Scientist: The target is an ApeI dehydratase-like domain-containing protein from Rhodanobacteraceae: MNTRHADPLILHEQRDDDGCTLQLQVPVDLACFAGHFPQAPVLPGVAQVAWALRLAASRLGTSPHCREMETLKFQHLLRPGDRVTLTLRHDHTNGKLHFAYREAGTAYSSGRLVLEPHA

The starting antibody Fv, numbered sequentially along each chain, is: VH: QVQLQQSGPRLVRPSQTLSLTCAISGDSISTSRNWHSWIRQSPSRGLEWLGRTYSSGSGDNYYAVSVKSRITVNPDTSRNQFTLQLNSVTPEDTALYYCARPDFDTPNGVYFAYWGQGTLVTVSS VL: QSALTQPASVSGSPGQSITISCTGTSSVVGTFDLVSWYQQHPDKAPKVLLYDVKKLPSGVSSRFSGSKSGNTASLTISGLQAEDQADYHCSSLASGNNWVFGGGTKLTVL

Co-folded model of the target and the binder:
Amino acid sequence: MNTRHADPLILHEQRDDDGCTLQLQVPVDLACFAGHFPQAPVLPGVAQVAWALRLAASRLGTSPHCREMETLKFQHLLRPGDRVTLTLRHDHTNGKLHFAYREAGTAYSSGRLVLEPHA
Amino acid sequence: QVQLQQSGPRLVRPSQTLSLTCAISGDSISTSRNWHSWIRQSPSRGLEWLGRTYSSGSGDNYYAVSVKSRITVNPDTSRNQFTLQLNSVTPEDTALYYCARPDFDTPNGVYFAYWGQGTLVTVSS
Amino acid sequence: QSALTQPASVSGSPGQSITISCTGTSSVVGTFDLVSWYQQHPDKAPKVLLYDVKKLPSGVSSRFSGSKSGNTASLTISGLQAEDQADYHCSSLASGNNWVFGGGTKLTVL
């Protein structure tokens, strides 16, 4: 198993009819924080997408690879130590994964990932 | 209520595979949204978390670094059980083994709410 | 080995209060409120006493309380009783979604 984007701390998870909801805590010791803005580290958007893909793969059986990203929004920064709720929904008909990172009325990011077919 | 009942051998030879089973009553692992963990205890190391799996159909497995190369934890939904396999055991693996899980039906903090009765496993010739 | 350090033993007399410490790093104890405490009587499985540092599960006596300062979490047992004689373990969630436990503390009630 590669650790290119080490998993967030997963504090709770709950499956609903449309997907799953995960309560996360952004770790303080991720490798991605060491090389960029060390005085004010932020969780990169690519890491947020990677977490959405990997966590959906293990929970919903979706492909861990996407070929296209649609309607991406990154409205607020996520930082080490932040709590955030990740909502994942699999659109079986169109082969897409919807994700949203939200907490306490704040929308941090969201998007729609067009999944590659599994080999 | 939910109960965890363990089974498995008490004596295993070095280099063999230790296999333990945890049967669940009062809940169905095929429909529940729970983690299932194994934790062992010895006088020299105390309590040591070994790893976990998610209930039915999930590949969400995390393992302790100390055993990661030798351990597998899997659900068995047809028997409402989950299992531990620890390969290539040595006498250092002698311990009291517990299965444990949280209670995700009550959205509280993360802790091990339910424990099995424990299985003492001795690894020796 | 253990990312969490506890004293090996503590003792007290009935009616007294005692405190058991659990010290780790900022990533395991200091930054997040994820410490839980377990009581274990001889030949029994552990039983949760506190989670999220100081939260009390249903059915657990309010004589047990928790706190955290810096990188040290503490379990306090007030009004010590003979049945409190047991082993006490702290636990937290560490990097990589690995649970870690302290080495345990044996409480003797004199």
């Amino acid at each position: 198993m590669n650790t290119r984007h080490a998993d967030p701390l997963i504090l709770h998870e709950q499956r609903d009819d449309d997907g799953c909801t995960l309560q996360l805590q952004v770790p303080v010791d991720l490798a991605c924080f060491a090389g960029h803005f060390p005085q004010a580290p932020v969780l990169p958007g690519v890491a947020q997408v990677a977490w959405a893909l990997r966590l959906a793969a293990s929970r919903l059986g979706t492909s861990p690879h996407c070929r296209e990203m649609e309607t991406l929004k990154f409205q607020h920064l996520l930082r080490p130590g932040d709590r955030v709720t990740l909502t994942l929904r699999h659109d079986h008909t169109n082969g897409k994964l919807h994700f949203a990172y939200r907490e306490a009325g704040t929308a941090y990011s969201s998007g729609r990932l067009v999944l590659e077919p599994h080999a | 209520q939910v109960q965890l009942q363990q089974s498995g051998p008490r004596l295993v030879r070095p280099s063999q595979t230790l296999s333990l089973t945890c049967a669940i009553s009062g809940d169905s692992i095929s429909t529940s949204r729970n983690w299932h963990s194994w934790i062992r205890q010895s006088p020299s190391r105390g309590l040591e978390w070994l790893g976990r799996t998610y209930s039915s159909g999930s590949g969400d497995n995390y393992y302790a670094v100390s055993v990661k190369s030798r351990i597998t934890v899997n659900p068995d939904t047809s028997r409402n059980q989950f299992t531990l396999q620890l390969n290539s055991v040595t006498p250092e693996d002698t311990a009291l083994y517990y299965c444990a899980r949280p209670d995700f039906d009550t959205p509280n903090g993360v802790y091990f709410a339910y424990w099995g009765q424990g299985t003492l496993v001795t690894v020796s010739s | 080995q253990s990312a969490l350090t506890q004293p090996a033993s503590v003792s007290g007399s009935p009616g007294q209060s005692i405190t058991i410490s659990c010290t780790g790093t900022s990533s395991v104890v200091g930054t997040f409120d994820l410490v839980s405490w377990y009581q274990q009587h001889p030949d029994k499985a552990p039983k949760v006493l506190l989670y999220d540092v100081k939260k009390l599960p249903s059915g657990v006596s309010s004589r047990f309380s928790g706190s955290k300062s810096g990188n040290t979490a503490s379990l306090t047992i007030s009004g010590l009783q003979a049945e409190d004689q047991a082993d006490y373990h702290c636990s937290s969630l560490a990097s990589g979604n690995n649970w870690v436990f302290g080495g345990g503390t044996k409480l003797t009630v004199l």

All structures and changes in binding here are predicted, not measured.

What happens with heavy-chain D60Y and light-chain N97L together?

Colleague: Predicted affinity falls sharply. Heavy-chain Asp60 in CDR-H2 forms a salt bridge with target Arg59, and light-chain Asn97 in CDR-L3 hydrogen-bonds to the backbone of target Pro8 and Ile10. Tyrosine lacks the charge and leucine the amide, but the candidate cannot be placed reliably, and neither edit can be blamed alone.

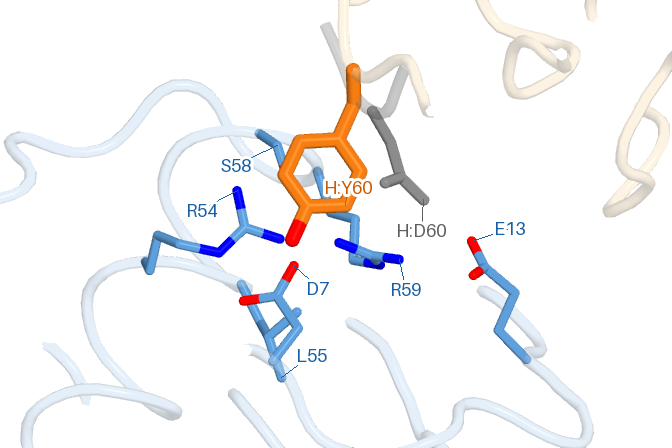
Heavy-chain D60Y overlaid on the earlier pose, old side chain gray and new orange, with target residues including Arg54 and Arg59 in blue. The close-ups each come from a single predicted structure, whose polar contacts are dashed; a bond that most other predictions lack is treated as absent in the text.

Scientist: And light-chain S95D?

Colleague: It is a far poorer predicted binder. This CDR-L3 serine hydrogen-bonds to target Asp29. Aspartate would bring two negative charges together, though there is no dependable structure to confirm that explanation.

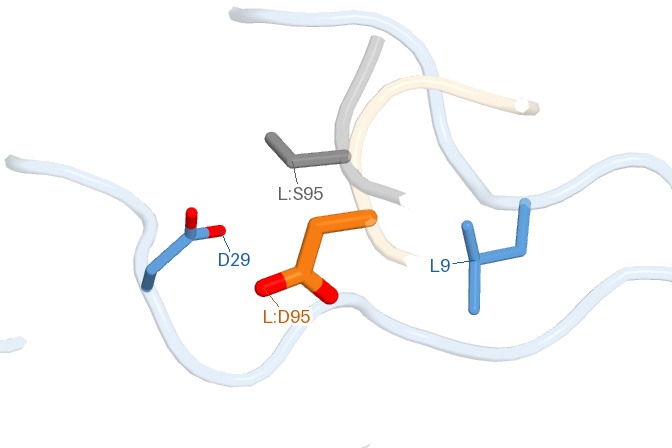
Light-chain S95D beside target Leu9 and Asp29.

Scientist: What about light-chain L56R?

Colleague: Predicted affinity is essentially unchanged, so the starting sequence remains the working design. Neither side chain at this CDR-L2 position keeps in contact with the target.

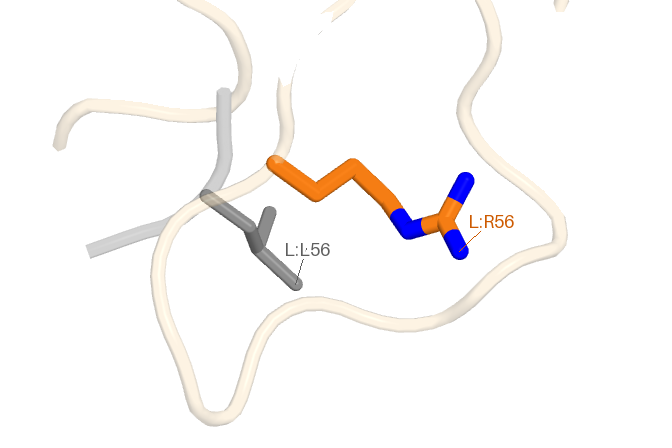
Light-chain L56R, with no target residue near enough to draw.

Scientist: How does heavy-chain R33H fare with light-chain N97V?

Colleague: The pair is predicted to bind much worse. Heavy-chain Arg33 in CDR-H1 rests against target Gln14 and hydrogen-bonds to the backbone of target Arg15. Histidine is shorter, and valine cannot supply light-chain Asn97's side-chain hydrogen bonds. Either could matter, and the new contacts are uncertain.

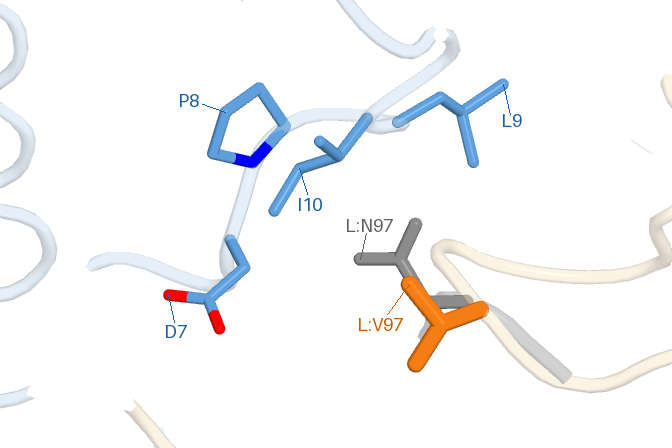
Light-chain N97V overlaid on the earlier pose, near target Pro8, Leu9 and Ile10.

Scientist: What does light-chain L93V do?

Colleague: Predicted affinity falls. The CDR-L3 leucine sits against target Leu9, which valine hardly reaches, so shortening it probably weakens a hydrophobic contact. Heavy-chain Arg33 also loses its contact with target Gln14.

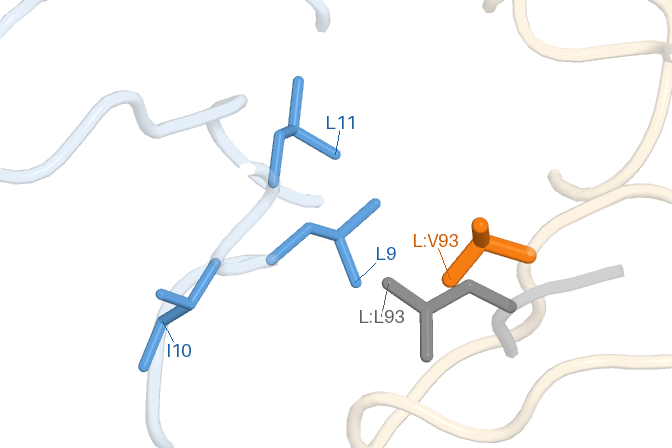
Light-chain L93V with target Leu9, Ile10 and Leu11.

Scientist: And light-chain S95R?

Colleague: It is predicted to bind far worse. Arginine might seem a natural partner for target Asp29, yet no convincing complex emerges. Its bulk may not fit where serine makes its hydrogen bond.

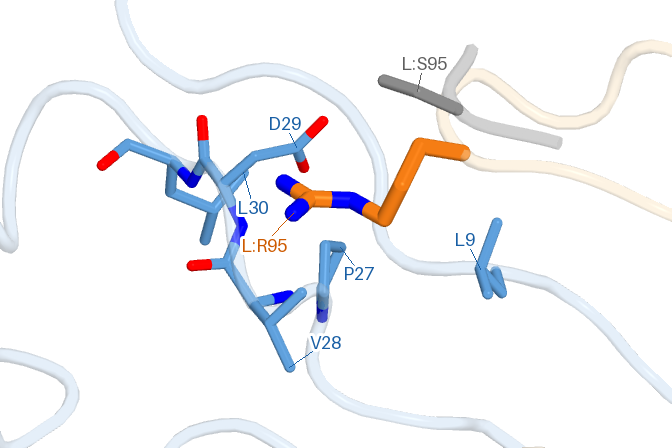
Light-chain S95R overlaid on the earlier pose, near target Leu9, Val28 and Asp29.

Scientist: What of heavy-chain Y54R with light-chain L93W?

Colleague: That candidate is a much poorer predicted binder. Heavy-chain Tyr54 in CDR-H2 lies against target Glu13, and light-chain Leu93 against target Leu9. Losing the tyrosine ring or crowding in a tryptophan could each hurt, but the edits come together and their placement is unresolved.

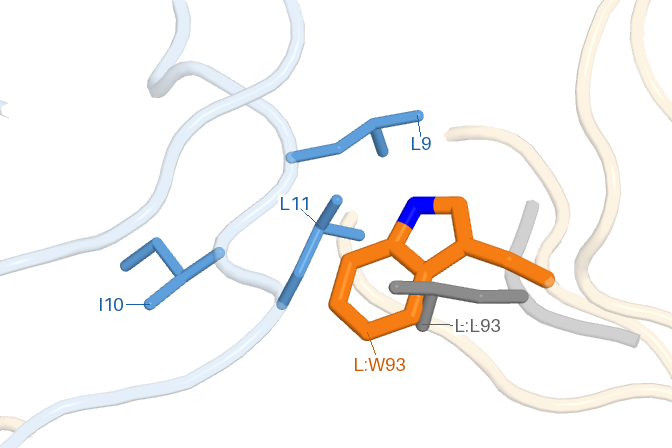
Light-chain L93W overlaid on the earlier pose, near target Leu9, Ile10 and Leu11.

Scientist: How about light-chain S95K?

Colleague: Predicted affinity falls steeply, with no trustworthy arrangement replacing the serine's bond to target Asp29. Both charges fare badly here, suggesting that a small, neutral side chain matters more than charge pairing.

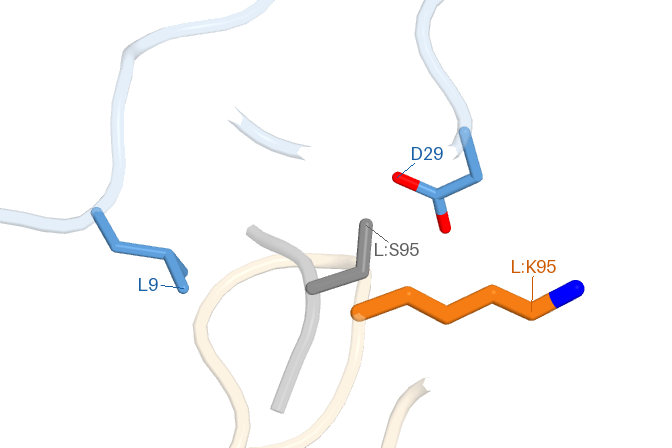
Light-chain S95K overlaid on the earlier pose, near target Leu9 and Asp29.

Scientist: And heavy-chain P107K?

Colleague: It is a better predicted binder and becomes the working design. Proline and lysine at this CDR-H3 position both merely graze target His12, and heavy-chain Arg33 loses contact with target Gln14, so the contacts do not explain the gain. Removing proline may relax the loop.

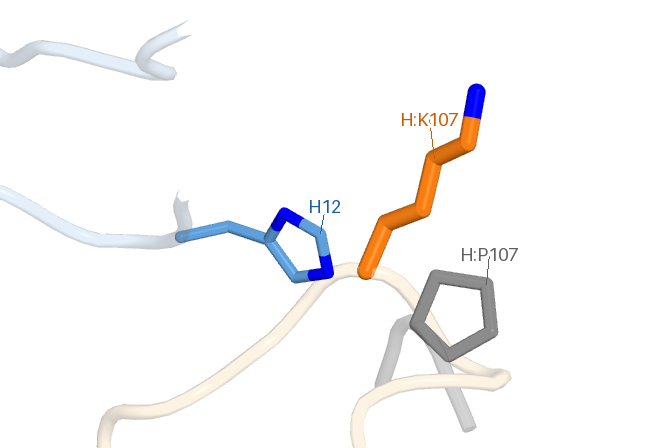
Heavy-chain P107K beside target His12.

Scientist: What does heavy-chain W35R do to that design?

Colleague: Predicted affinity falls a long way. This CDR-H1 tryptophan spans target Ile10, Leu11, His12 and Glu13. Arginine probably cannot replace such a broad ring on a partly hydrophobic strand, although its own position is uncertain.

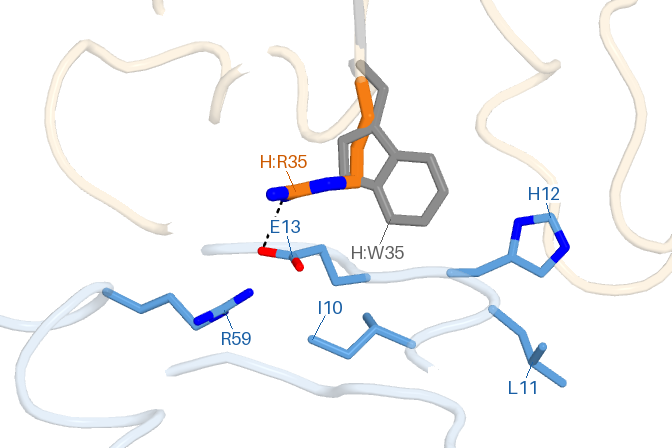
Heavy-chain W35R with target Ile10 through Glu13 and Arg59.

Scientist: What about light-chain T31I and S95T together?

Colleague: They make a far poorer predicted binder. Isoleucine in CDR-L1 keeps threonine's contact with target Val28, while light-chain position 95 only brushes target Leu9 and Asp29, both before and after. Heavy-chain Trp35 loses contact with target His12, but that hardly accounts for so large a drop, and neither edit is isolated.

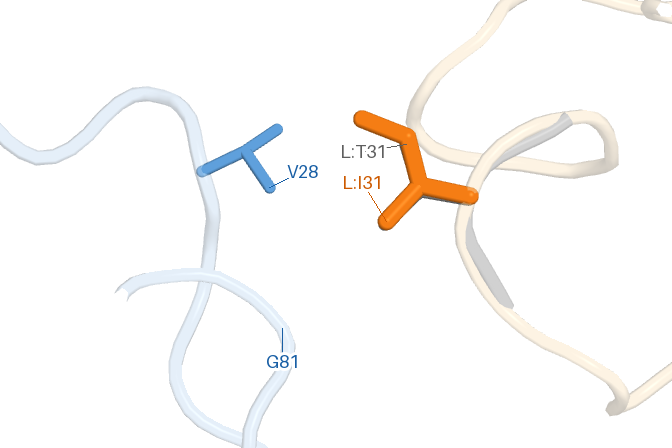
Light-chain T31I with target Val28 and Gly81.

Scientist: And light-chain S95K, now alongside heavy-chain Lys107?

Colleague: It is predicted to bind worse. Lysine leans on target Asp29, which serine only skims here. Heavy-chain Gly59 and Asp60 gain hydrogen bonds to target Ser58, and that aspartate gains a salt bridge to target Arg54. However, heavy-chain Trp35 comes away from target Ile10, Leu11 and His12, which plausibly outweighs those gains.

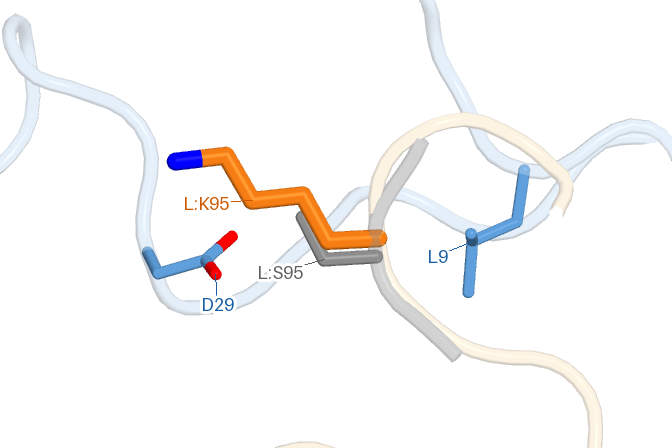
Light-chain S95K beside target Leu9 and Asp29.

Scientist: How does heavy-chain F104Y fare?

Colleague: Predicted affinity falls. The CDR-H3 phenylalanine lies against target His12, whereas tyrosine makes no lasting contact. The added hydroxyl may displace the ring, and a new hydrogen bond from heavy-chain Thr106's backbone to that histidine apparently does not compensate.

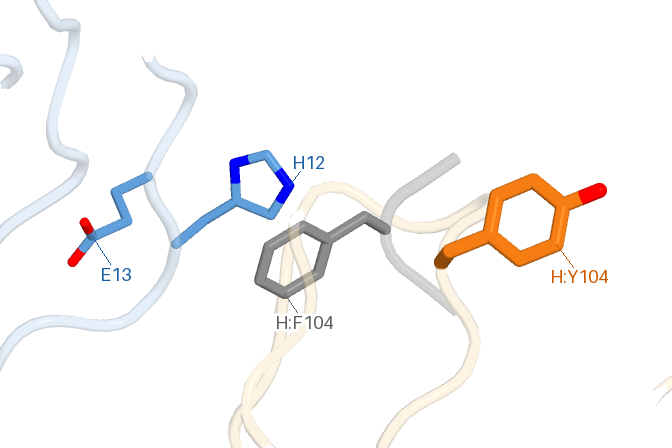
Heavy-chain F104Y with target His12 and Glu13.

Scientist: What happens with heavy-chain G109I?

Colleague: It is a poorer predicted binder. The CDR-H3 glycine lightly touches target Leu11. Isoleucine reaches target His12, but heavy-chain Phe104 loses its contact there, so the added bulk seems to displace a more useful partner.

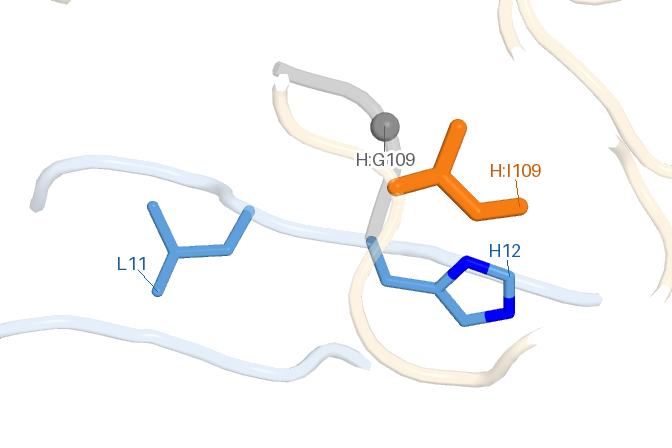
Heavy-chain G109I with target Leu11 and His12.

Scientist: And light-chain N97H?

Colleague: This candidate is predicted to bind much worse and has no well-defined binding position. Histidine can form hydrogen bonds, but its ring probably cannot reproduce the geometry of asparagine's bonds to the backbone of target Pro8 and Ile10.

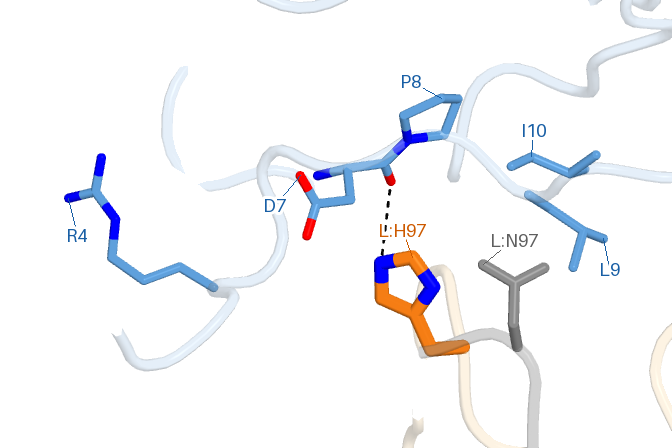
Light-chain N97H near target Asp7, Pro8, Leu9 and Ile10.

Scientist: What about light-chain F32Y?

Colleague: Predicted affinity rises, and the edit joins the working design. The CDR-L1 phenylalanine contacts target Leu9, Gln25 and Gly81. Tyrosine keeps the first two, adds target Pro27 and Val28, and hydrogen-bonds to that valine's backbone, while its own backbone bonds to target Gln25 and Arg83. This hydroxyl likely helps because it finds a partner. Heavy-chain Asp60 also gains a hydrogen bond to target Ser58.

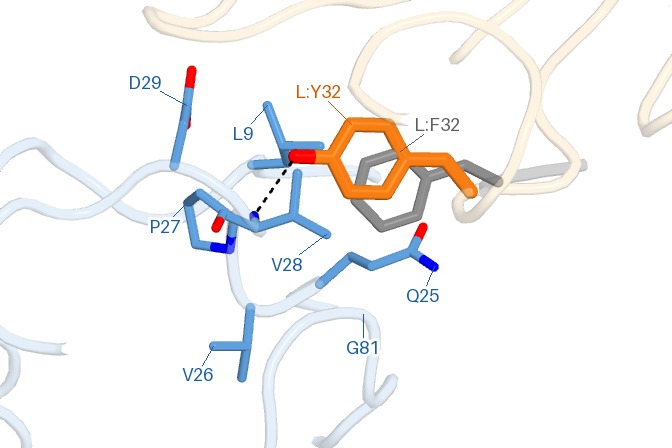
Light-chain F32Y among target Leu9, Gln25, Pro27 and Val28.

Scientist: And heavy-chain R33Q with heavy-chain S56D?

Colleague: The pair is predicted to bind better, and both are kept. Glutamine preserves arginine's packing and hydrogen bond at target Arg15 and adds contact with target Gln14. Aspartate in CDR-H2 just reaches target Arg15, whereas serine has no consistent contact. Heavy-chain Arg52 gains a salt bridge to target Glu13, while light-chain Tyr32 loses its bond to target Arg83. Less positive charge near target Arg15 may help, but neither edit earns the credit alone.

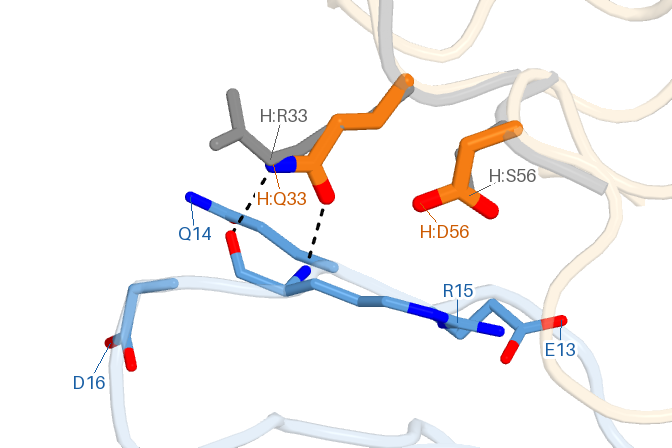
Heavy-chain R33Q and S56D with target Glu13, Gln14, Arg15 and Asp16.

Scientist: Which design is best overall?

Colleague: The one carrying heavy-chain R33Q, S56D and P107K with light-chain F32Y. It is a far better predicted binder than the start, with a confidently modelled interface: VH: QVQLQQSGPRLVRPSQTLSLTCAISGDSISTSQNWHSWIRQSPSRGLEWLGRTYSDGSGDNYYAVSVKSRITVNPDTSRNQFTLQLNSVTPEDTALYYCARPDFDTKNGVYFAYWGQGTLVTVSS VL: QSALTQPASVSGSPGQSITISCTGTSSVVGTYDLVSWYQQHPDKAPKVLLYDVKKLPSGVSSRFSGSKSGNTASLTISGLQAEDQADYHCSSLASGNNWVFGGGTKLTVL

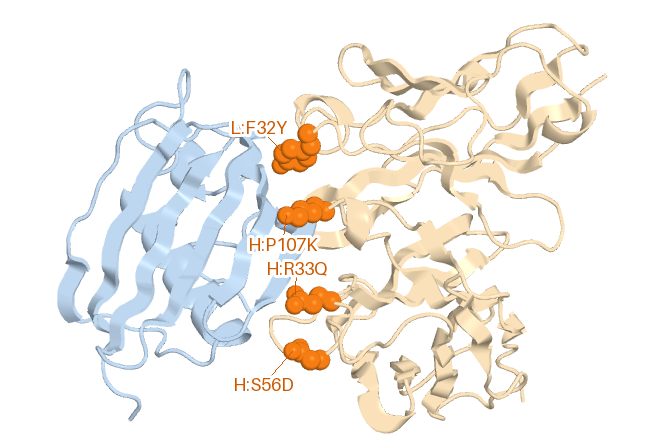
The final complex, target pale blue and binder pale orange, with side chains that differ from the start as orange spheres.

Scientist: What does this target want from a binder?

Colleague: The predictions favor hydrophobic and aromatic cover along the target strand from Leu9 to Glu13, supplied by heavy-chain Trp35 and Phe104 and light-chain Leu93. Around it, they favor neutral polar groups that bond to the target's backbone: light-chain Asn97 and Tyr32, and heavy-chain Gln33. The modelled salt bridges include heavy-chain Arg52 with target Glu13, and heavy-chain Asp60 with target Arg54 and Arg59.

They also prefer lysine to proline at heavy-chain position 107, and small residues at light-chain Ser95 and heavy-chain Gly109. They argue against adding a charge merely because an opposite one is nearby, adding a hydroxyl with no partner, or gaining a contact at the expense of the aromatic packing on that strand.